# Antibody variants against a DUF1330 domain-containing protein

Target, a DUF1330 domain-containing protein from Burkholderiaceae: MSAYVVAEVEVKDRAAYESYLPIAAEALKIYGGKFIARGGVAEALEGEPAKPRVVIIEFASAEQARRWHSSPEYAPGLKMRQAAADARLLLVDGL

Starting antibody Fv, numbered sequentially along each chain: VH: QVQLVQSGAEVKKPGSSVKVSCKTSGGDIEFTAVNWVRQAPGQGPEWMGRVRFLYGSTNYAQKFQGRITITADKSTSTAYMELSSLTSEDTAIYYCARGSNDFYDYVFEYWGQGTLVTVSS VL: QSVLTQPPSASGTPGQRVTISCSGSSSSIYYYDFNWYQHLPGTAPKLLMSSDGYRGSGVPARFSGSKSGTSASLAISGLRSEDEADYYCASIDYRLRSIVFGGGTKLTVL

Predicted structure:
């Protein structure tokens, strides 16, 4: 049963964030994450505006998404992202 | 170190089509989005659309919907823009542009050299 | 009818500070995502500033950007003759889900 990571990101330090992205992409590849939205226009139809950068990643399961997020391959990237950006990551069950 | 190299100038007749190529190098091609922007004489730039190499997905400006096709070929690192049903109002310099594949599809840090397309009767 | 309005021209003498305004005319210009491009005839446009604070490669520090509401300004301090160019703001029209450019400002250095 697919699961989705929905990330809303406000980049504070562009150079640091750029250094993070290859690490994130490699870790996603290892854990089978598939981008289904990445950096496109994100419009708030109702409520508070989304952060400027929105990413949606599909995983084969919620467990696989958690394994990615807590993985040793992602861990250095996680620290870099948290230092370079304000972000909110949600893990959402698919149908 | 990102570079974009476009195909050469073209002269076209009204009613025909043009296909402009944009070969990109440097950076991670998989996450690259290539945008097409044109500038007609005496006018500001006009965004036409984009393609993403990852899955070939596109977004087109409403003005060009129905006459524009933008494609990407990962194996040659080349994007293509085809515009059909040309009129003299399509005479312009056509640019391909890409941002960092890290952030946004809509910030154009790197540009091709431009391709002059002249539509004359 | 452009969603982004710029003055058609601006001028200054060497050493002066010049500002170029860009005003959004539609509520669909939201989040103040203004980018600035310099365009010299016969060349491709060059990114000067992005809305997230990024300064384009090789852009001198005397170029600065600001934004407030649906408007943005580009400031050039210590004006130099090589700054004579066309300047375009760009943003996102969320209603059209498109990138839009201002009509441009021709800067003349006297």
């Amino acid at each position: 049963m697919s699961a989705y990571v929905v990330a809303e990101v406000e980049v504070k330090d562009r150079a640091a964030y750029e250094s993070y992205l290859p690490i994130a992409a490699e870790a996603l590849k290892i854990y089978g994450g598939k981008f289904i939205a990445r950096g496109g226009v994100a419009e708030a139809l109702e409520g508070e505006p989304a952060k400027p950068r929105v990413v949606i990643i599909e995983f084969a399961s919620a467990e696989q998404a958690r394994r990615w997020h807590s993985s040793p391959e992602y861990a250095p990237g996680l620290k870099m992202r948290q230092a370079a950006a304000d972000a909110r990551l949600l893990l959402v069950d698919g149908l | 170190q990102v570079q974009l190299v476009q195909s050469g100038a073209e002269v076209k007749k009204p009613g025909s089509s043009v296909k402009v190529s944009c070969k990109t190098s440097g950076g991670d091609i998989e996450f690259t989005a290539v945008n097409w922007v044109r500038q007609a004489p005496g006018q500001g730039p006009e965004w036409m659309g984009r393609v993403r190499f990852l899955y070939g997905s596109t977004n087109y400006a409403q003005k060009f919907q129905g006459r524009i096709t933008i494609t990407a070929d990962k194996s040659t690192s080349t994007a293509y823009m085809e515009l059909s049903s040309l009129t003299s109002e399509d005479t312009a310099i056509y640019y391909c542009a890409r941002g960092s594949n890290d952030f946004y599809d809509y910030v154009f840090e790197y540009w091709g050299q431009g391709t002059l397309v002249t539509v004359s009767s | 009818q452009s969603v982004l309005t710029q003055p058609p021209s601006a001028s200054g003498t060497p050493g002066q500070r010049v500002t170029i305004s860009c005003s959004g005319s539609s509520s669909s210009i939201y989040y103040y995502d203004f980018n600035w491009y310099q365009h010299l005839p016969g060349t491709a446009p060059k990114l000067l500033m992005s809305s997230d604070g990024y300064r384009g490669s090789g852009v001198p520090a005397r170029f600065s950007g600001s934004k407030s509401g649906t408007s943005a300004s580009l400031a050039i301090s210590g004006l130099r003759s090589e700054d004579e160019a066309d300047y375009y703001c760009a943003s996102i029209d969320y209603r059209l889900r498109s990138i839009v450019f201002g009509g441009g400002t021709k800067l003349t250095v006297l």

All structures were modelled, and their effects on binding were computed rather than measured.

## 1. Heavy Y55G, light Y31R and light Y54N

Heavy Y55 (CDR-H2) hydrogen-bonded to the backbone of target F35, light Y31 (CDR-L1) lay against target P49, and light Y54 (CDR-L2) against target R14. Replacing these tyrosines gave a design that ranked higher than the start and became the running best. Light N54 still touched target R14, while the other new residues made no lasting contact. The contacts did not explain the gain.

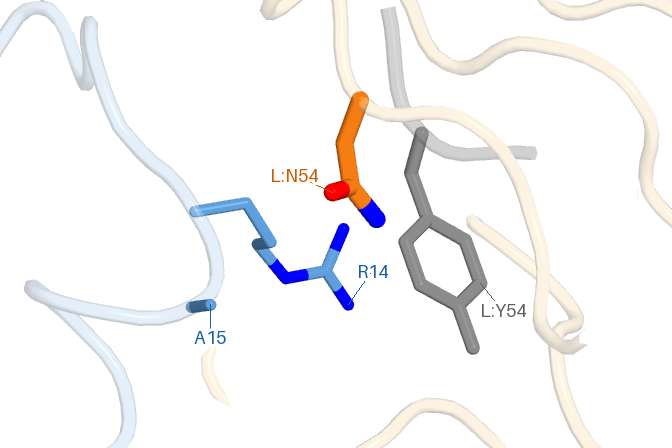
Light Y54N beside target R14 and A15, with the old side chain gray, the new one orange and target residues blue. These views use one predicted model apiece and draw its polar contacts as dashes; only those that persist from model to model count as bonds in the text.

## 2. Light D52K, I92F and R95K

Light D52 formed a salt bridge with target R14. In CDR-L3, light I92 rested on target V41 and light R95 grazed target E43. The variant ranked far lower than the running best and was dropped. It could not be placed reliably on the target. Lysine may have repelled target R14, though the bulkier light F92 could also have interfered.

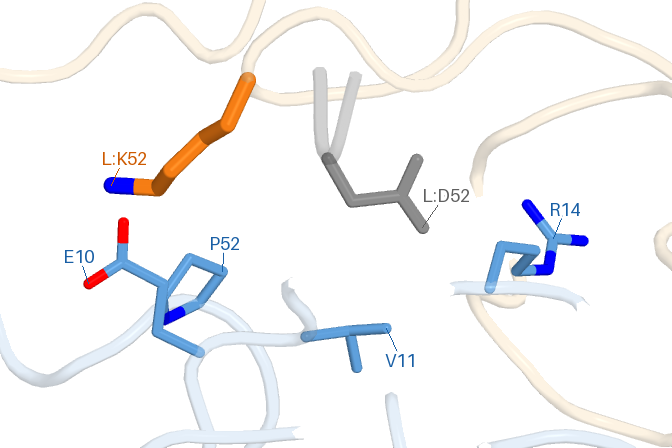
Light D52K, overlaid on the earlier pose, with target E10, V11, R14 and P52.

## 3. Heavy D105G and light Y94H

Heavy D105 (CDR-H3) lay along target G39 and G40, with a backbone-to-backbone hydrogen bond to G39. Light Y94 covered target V41, A42 and E43. Predicted binding was far weaker, and neither change was kept. No dependable binding mode emerged. Glycine may have loosened the loop, and histidine offered less hydrophobic surface.

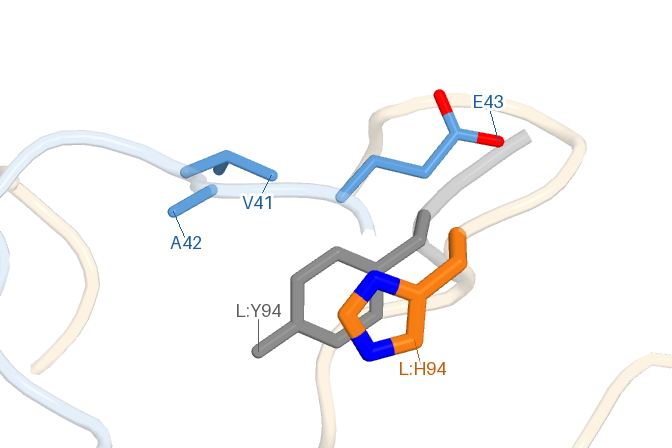
Light Y94H, overlaid on the earlier pose, with target V41, A42 and E43.

## 4. Heavy N101I, heavy D105Y and light Y94F

Heavy N101 (CDR-H3) touched target L21, while heavy D105 and light Y94 lay along the target's G39–E43 stretch. This combination ranked lower and was set aside. Heavy I101 added contact with target E18, but heavy Y105 lacked the bond to target G39, and light F94 touched only target V41. Heavy F103 also left target R14 and E18, suggesting that CDR-H3 had shifted unfavorably.

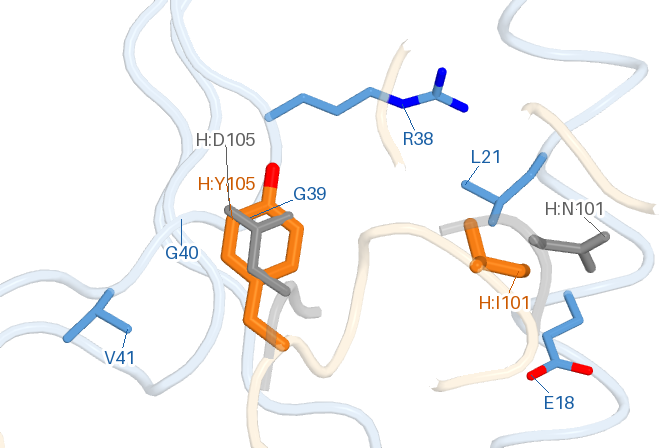
Heavy N101I and D105Y with target E18, L21 and R38–V41.

## 5. Light D52L and N54Y

Both original residues met target R14, light D52 through its salt bridge. The variant was predicted to bind more weakly, so the running best stood. Light L52 settled against target P52, and light Y54 stayed on target R14. New CDR-L1 contacts with target A44 and P52 apparently did not offset the lost charge pair, the larger residue at light 54, or both.

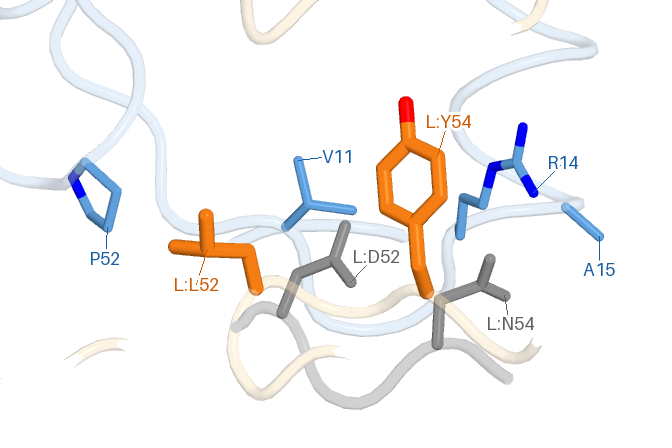
Light D52L and N54Y with target V11, R14, A15 and P52.

## 6. Heavy N101P and light S28T

Heavy N101 touched target L21, whereas light S28 (CDR-L1) had no persistent contact. The pair ranked far higher and became the running best. Heavy P101 lay against target R38, and its backbone hydrogen-bonded to target R53. Heavy D28 gained a salt bridge with target R38, and heavy D102 took over the contact with target L21. Light T28 stayed clear of the target. Proline may have fixed CDR-H3 in a favorable shape, although it was not tested alone.

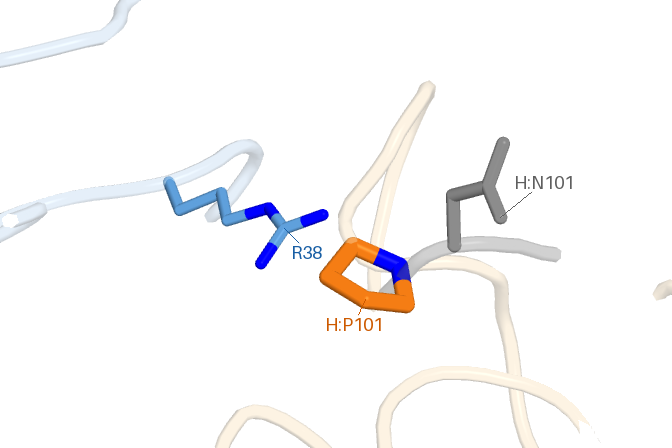
Heavy N101P beside target R38, with the earlier binder overlaid on the new pose.

## 7. Light N54F

In the running best, light N54 hydrogen-bonded to the backbone of target V11. With phenylalanine there, the design was predicted to bind worse and was not retained. The ring rested on target R14, and the backbone of light R55 bonded to that arginine. The link to target V11, which needed a polar side chain, was gone, and this likely caused the decline.

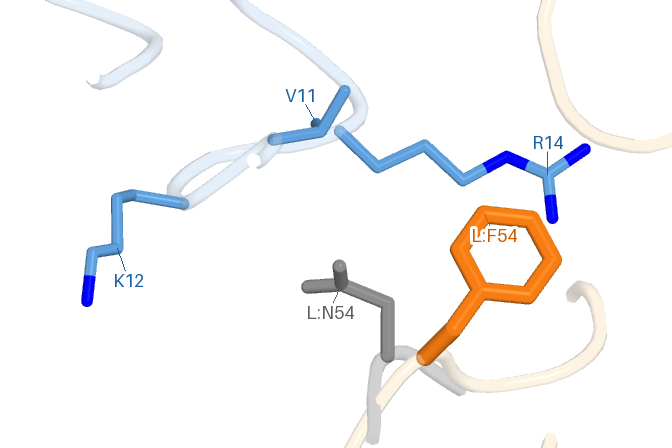
Light N54F with target V11, K12 and R14.

## 8. Light N54Y and I92S

Light N54 bonded to target V11, and light I92 leaned on target V41. Changing both ranked far lower, and the variant was discarded. Light Y54 hydrogen-bonded to target R14 instead of V11, while light S92 only brushed target V41. Losing both the backbone bond and hydrophobic cover probably outweighed the new contacts.

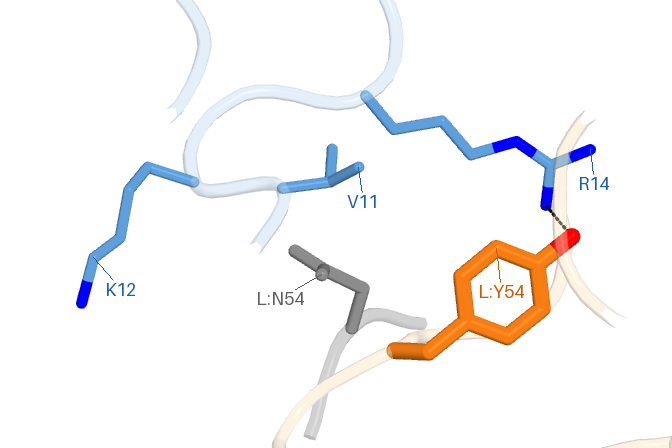
Light N54Y with target V11, K12 and R14.

## 9. Light Y94F and L96T

In CDR-L3, light Y94 contacted target V41 and E43, and light L96 had no regular partner. The variant was predicted to bind more tightly and became the running best. Light F94 kept both contacts, and light T96 made none. Light R97 gained packing against target V41, as did heavy D105 against target G39. The tyrosine hydroxyl thus seemed dispensable, despite Y94F appearing in the lower-ranked trial 4, but neither change could be credited alone.

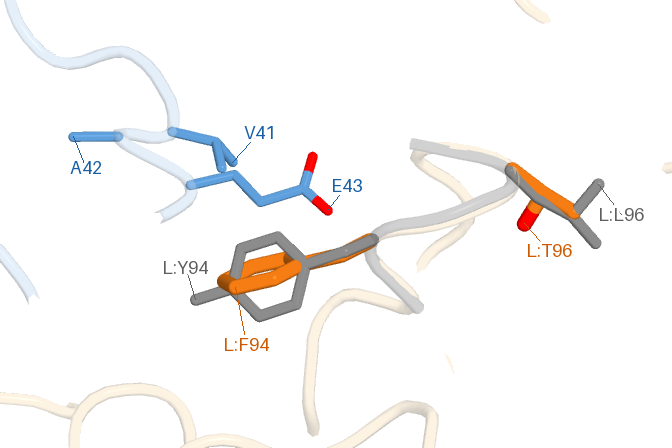
Light Y94F and L96T with target V41, A42 and E43.

## 10. Heavy Y104P, heavy Y106D and light Y32F

Heavy Y104 lay against target P52 and R53, heavy Y106 against target G40 and V41, and light Y32 against target P52. The result ranked far lower and was not carried forward. Heavy P104 merely skimmed the target, heavy D106 touched only target V41, and light F32 disengaged. Heavy F103 lost its backbone bond to target R53. Removing the CDR-H3 rings likely left this surface poorly covered.

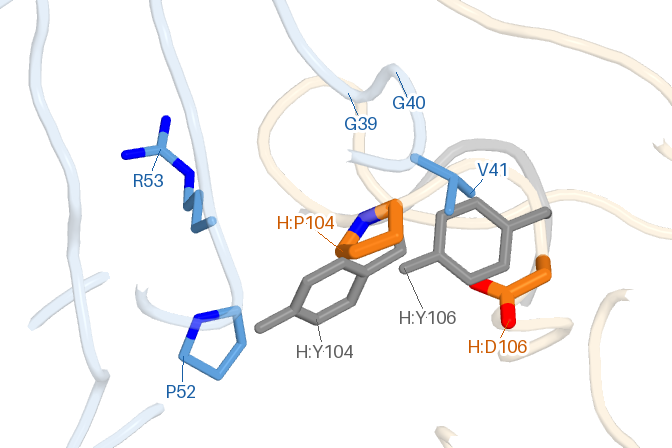
Heavy Y104P and Y106D with target G39–V41, P52 and R53.

## 11. Heavy Y104P

Here the tyrosine against target P52 and R53 was replaced on its own. The design was predicted to bind far worse, leaving the running best unchanged. Its position on the target was uncertain. This change was therefore sufficient for a large loss, probably because proline both removed the ring and constrained the backbone.

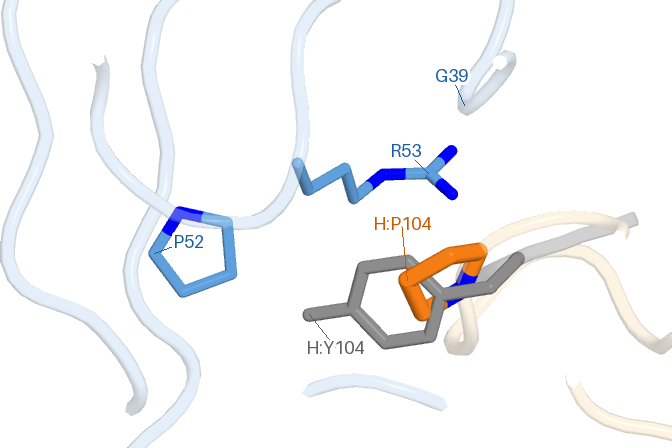
Heavy Y104P with target G39, P52 and R53.

## 12. Light G56L

Light G56 (CDR-L2) had no sustained contact with the target. Leucine ranked higher and was adopted into the running best. It packed against target R14, and light S57 gained a hydrogen bond to target E18, although heavy F31 left target R38. The added side chain plausibly covered the nonpolar stem of R14, where glycine had offered nothing.

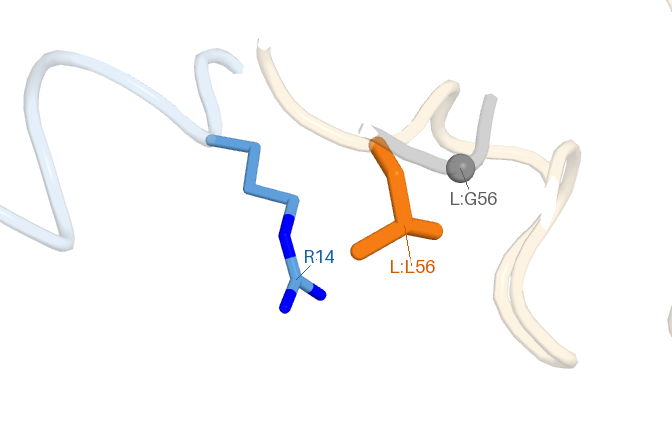
Light G56L beside target R14.

## 13. Heavy F103A, heavy D105G and light Y30R

Heavy F103 nestled among target R14, Y17, E18 and L21, with its backbone bonded to target R53. Heavy D105 bonded to target G39, and light Y30 grazed target E43. Predicted binding was far weaker, and the changes were dropped. No reliable complex was obtained. Losing the phenylalanine anchor was a plausible cause, but heavy D105G had also accompanied a large loss in trial 3.

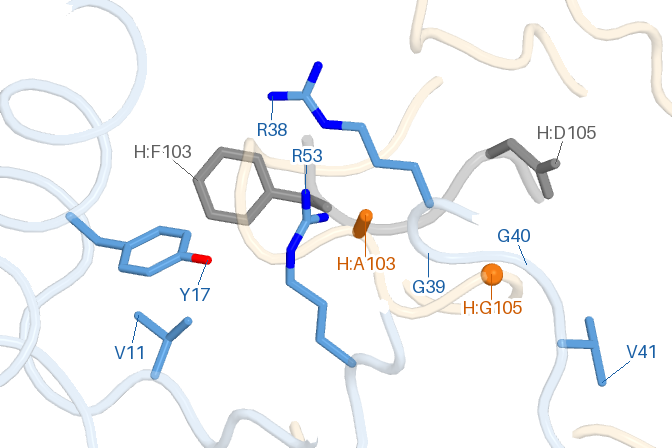
Heavy F103A and D105G with target V11, Y17, R38–V41 and R53.

## 14. Heavy P101L and light N54F

Heavy P101 touched target R38 and made backbone bonds to target G39 and R53. Light N54 engaged target V11 and R14. The variant ranked far lower and was rejected. Heavy L101 met target E18 instead, and heavy D28 and D102 lost their salt bridges with target R38. Light F54 lay on target K12 and R14. The drop exceeded that of N54F alone in trial 7, consistent with proline organizing CDR-H3.

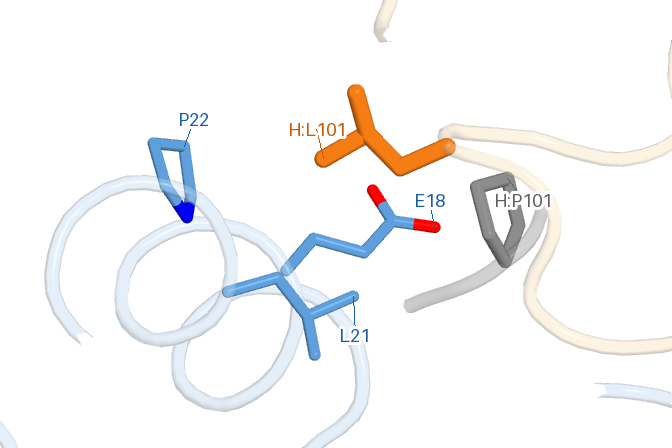
Heavy P101L with target E18, L21 and P22, the earlier binder overlaid on the new pose.

## 15. Heavy D105H, heavy Y106D and light N54F

Heavy D105 bonded to target G39, heavy Y106 covered target G40 and V41, and light N54 bonded to target V11. The variant was predicted to bind far worse and was not kept. Heavy H105 retained its predecessor's bond and added one to the backbone of target R38. However, heavy D106 scarcely reached target V41, light F54 lacked the V11 bond, and heavy D28 lost its salt bridge. These losses probably dominated.

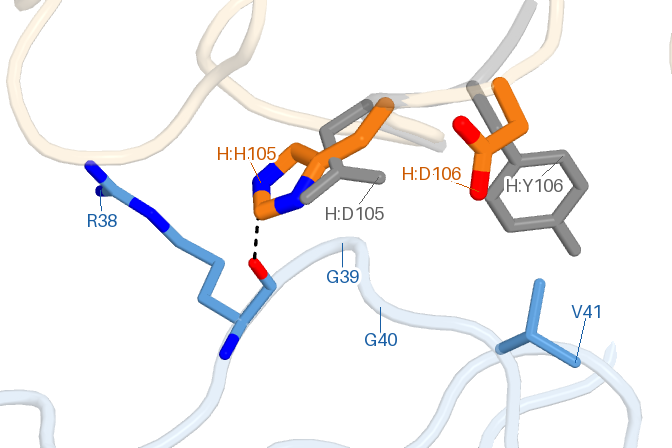
Heavy D105H and Y106D with target R38–V41.

## What the predictions favor

The best design came from trial 12. It ranked far higher than the start, with a confidently modelled interface, and carried heavy Y55G and N101P and light S28T, Y31R, Y54N, G56L, Y94F and L96T.

Final sequence: VH: QVQLVQSGAEVKKPGSSVKVSCKTSGGDIEFTAVNWVRQAPGQGPEWMGRVRFLGGSTNYAQKFQGRITITADKSTSTAYMELSSLTSEDTAIYYCARGSPDFYDYVFEYWGQGTLVTVSS VL: QSVLTQPPSASGTPGQRVTISCSGSSSTIYRYDFNWYQHLPGTAPKLLMSSDGNRLSGVPARFSGSKSGTSASLAISGLRSEDEADYYCASIDFRTRSIVFGGGTKLTVL

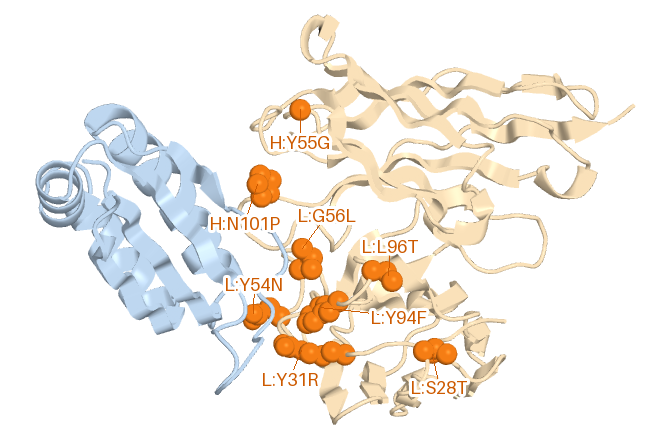
The final complex, with the target pale blue, the binder pale orange and side chains that differ from the start as orange spheres.

The predictions favored an interface centered on CDR-H3, with proline at heavy 101 and backbone bonds to target G39 and R53. Aromatic rings suited heavy 103 (against the target's R14–L21 helix), heavy 104 (target P52 and R53) and heavy 106 (target G40 and V41). Acidic side chains paired with target arginines: heavy D28 and D102 with R38, and heavy E109 with R14.

On the light chain, the predictions favored a small polar residue at 54 to reach the backbone of target V11, and leucine at 56 against target R14. Hydrophobic I92 and F94 covered target V41, while light R97 paired with target E43.

Proline at heavy 104 and phenylalanine at light 54 were each disfavored alone. Evidence from combined changes also argued against shrinking heavy F103, heavy Y106 or light I92, and against replacing heavy P101, heavy D105 or light D52.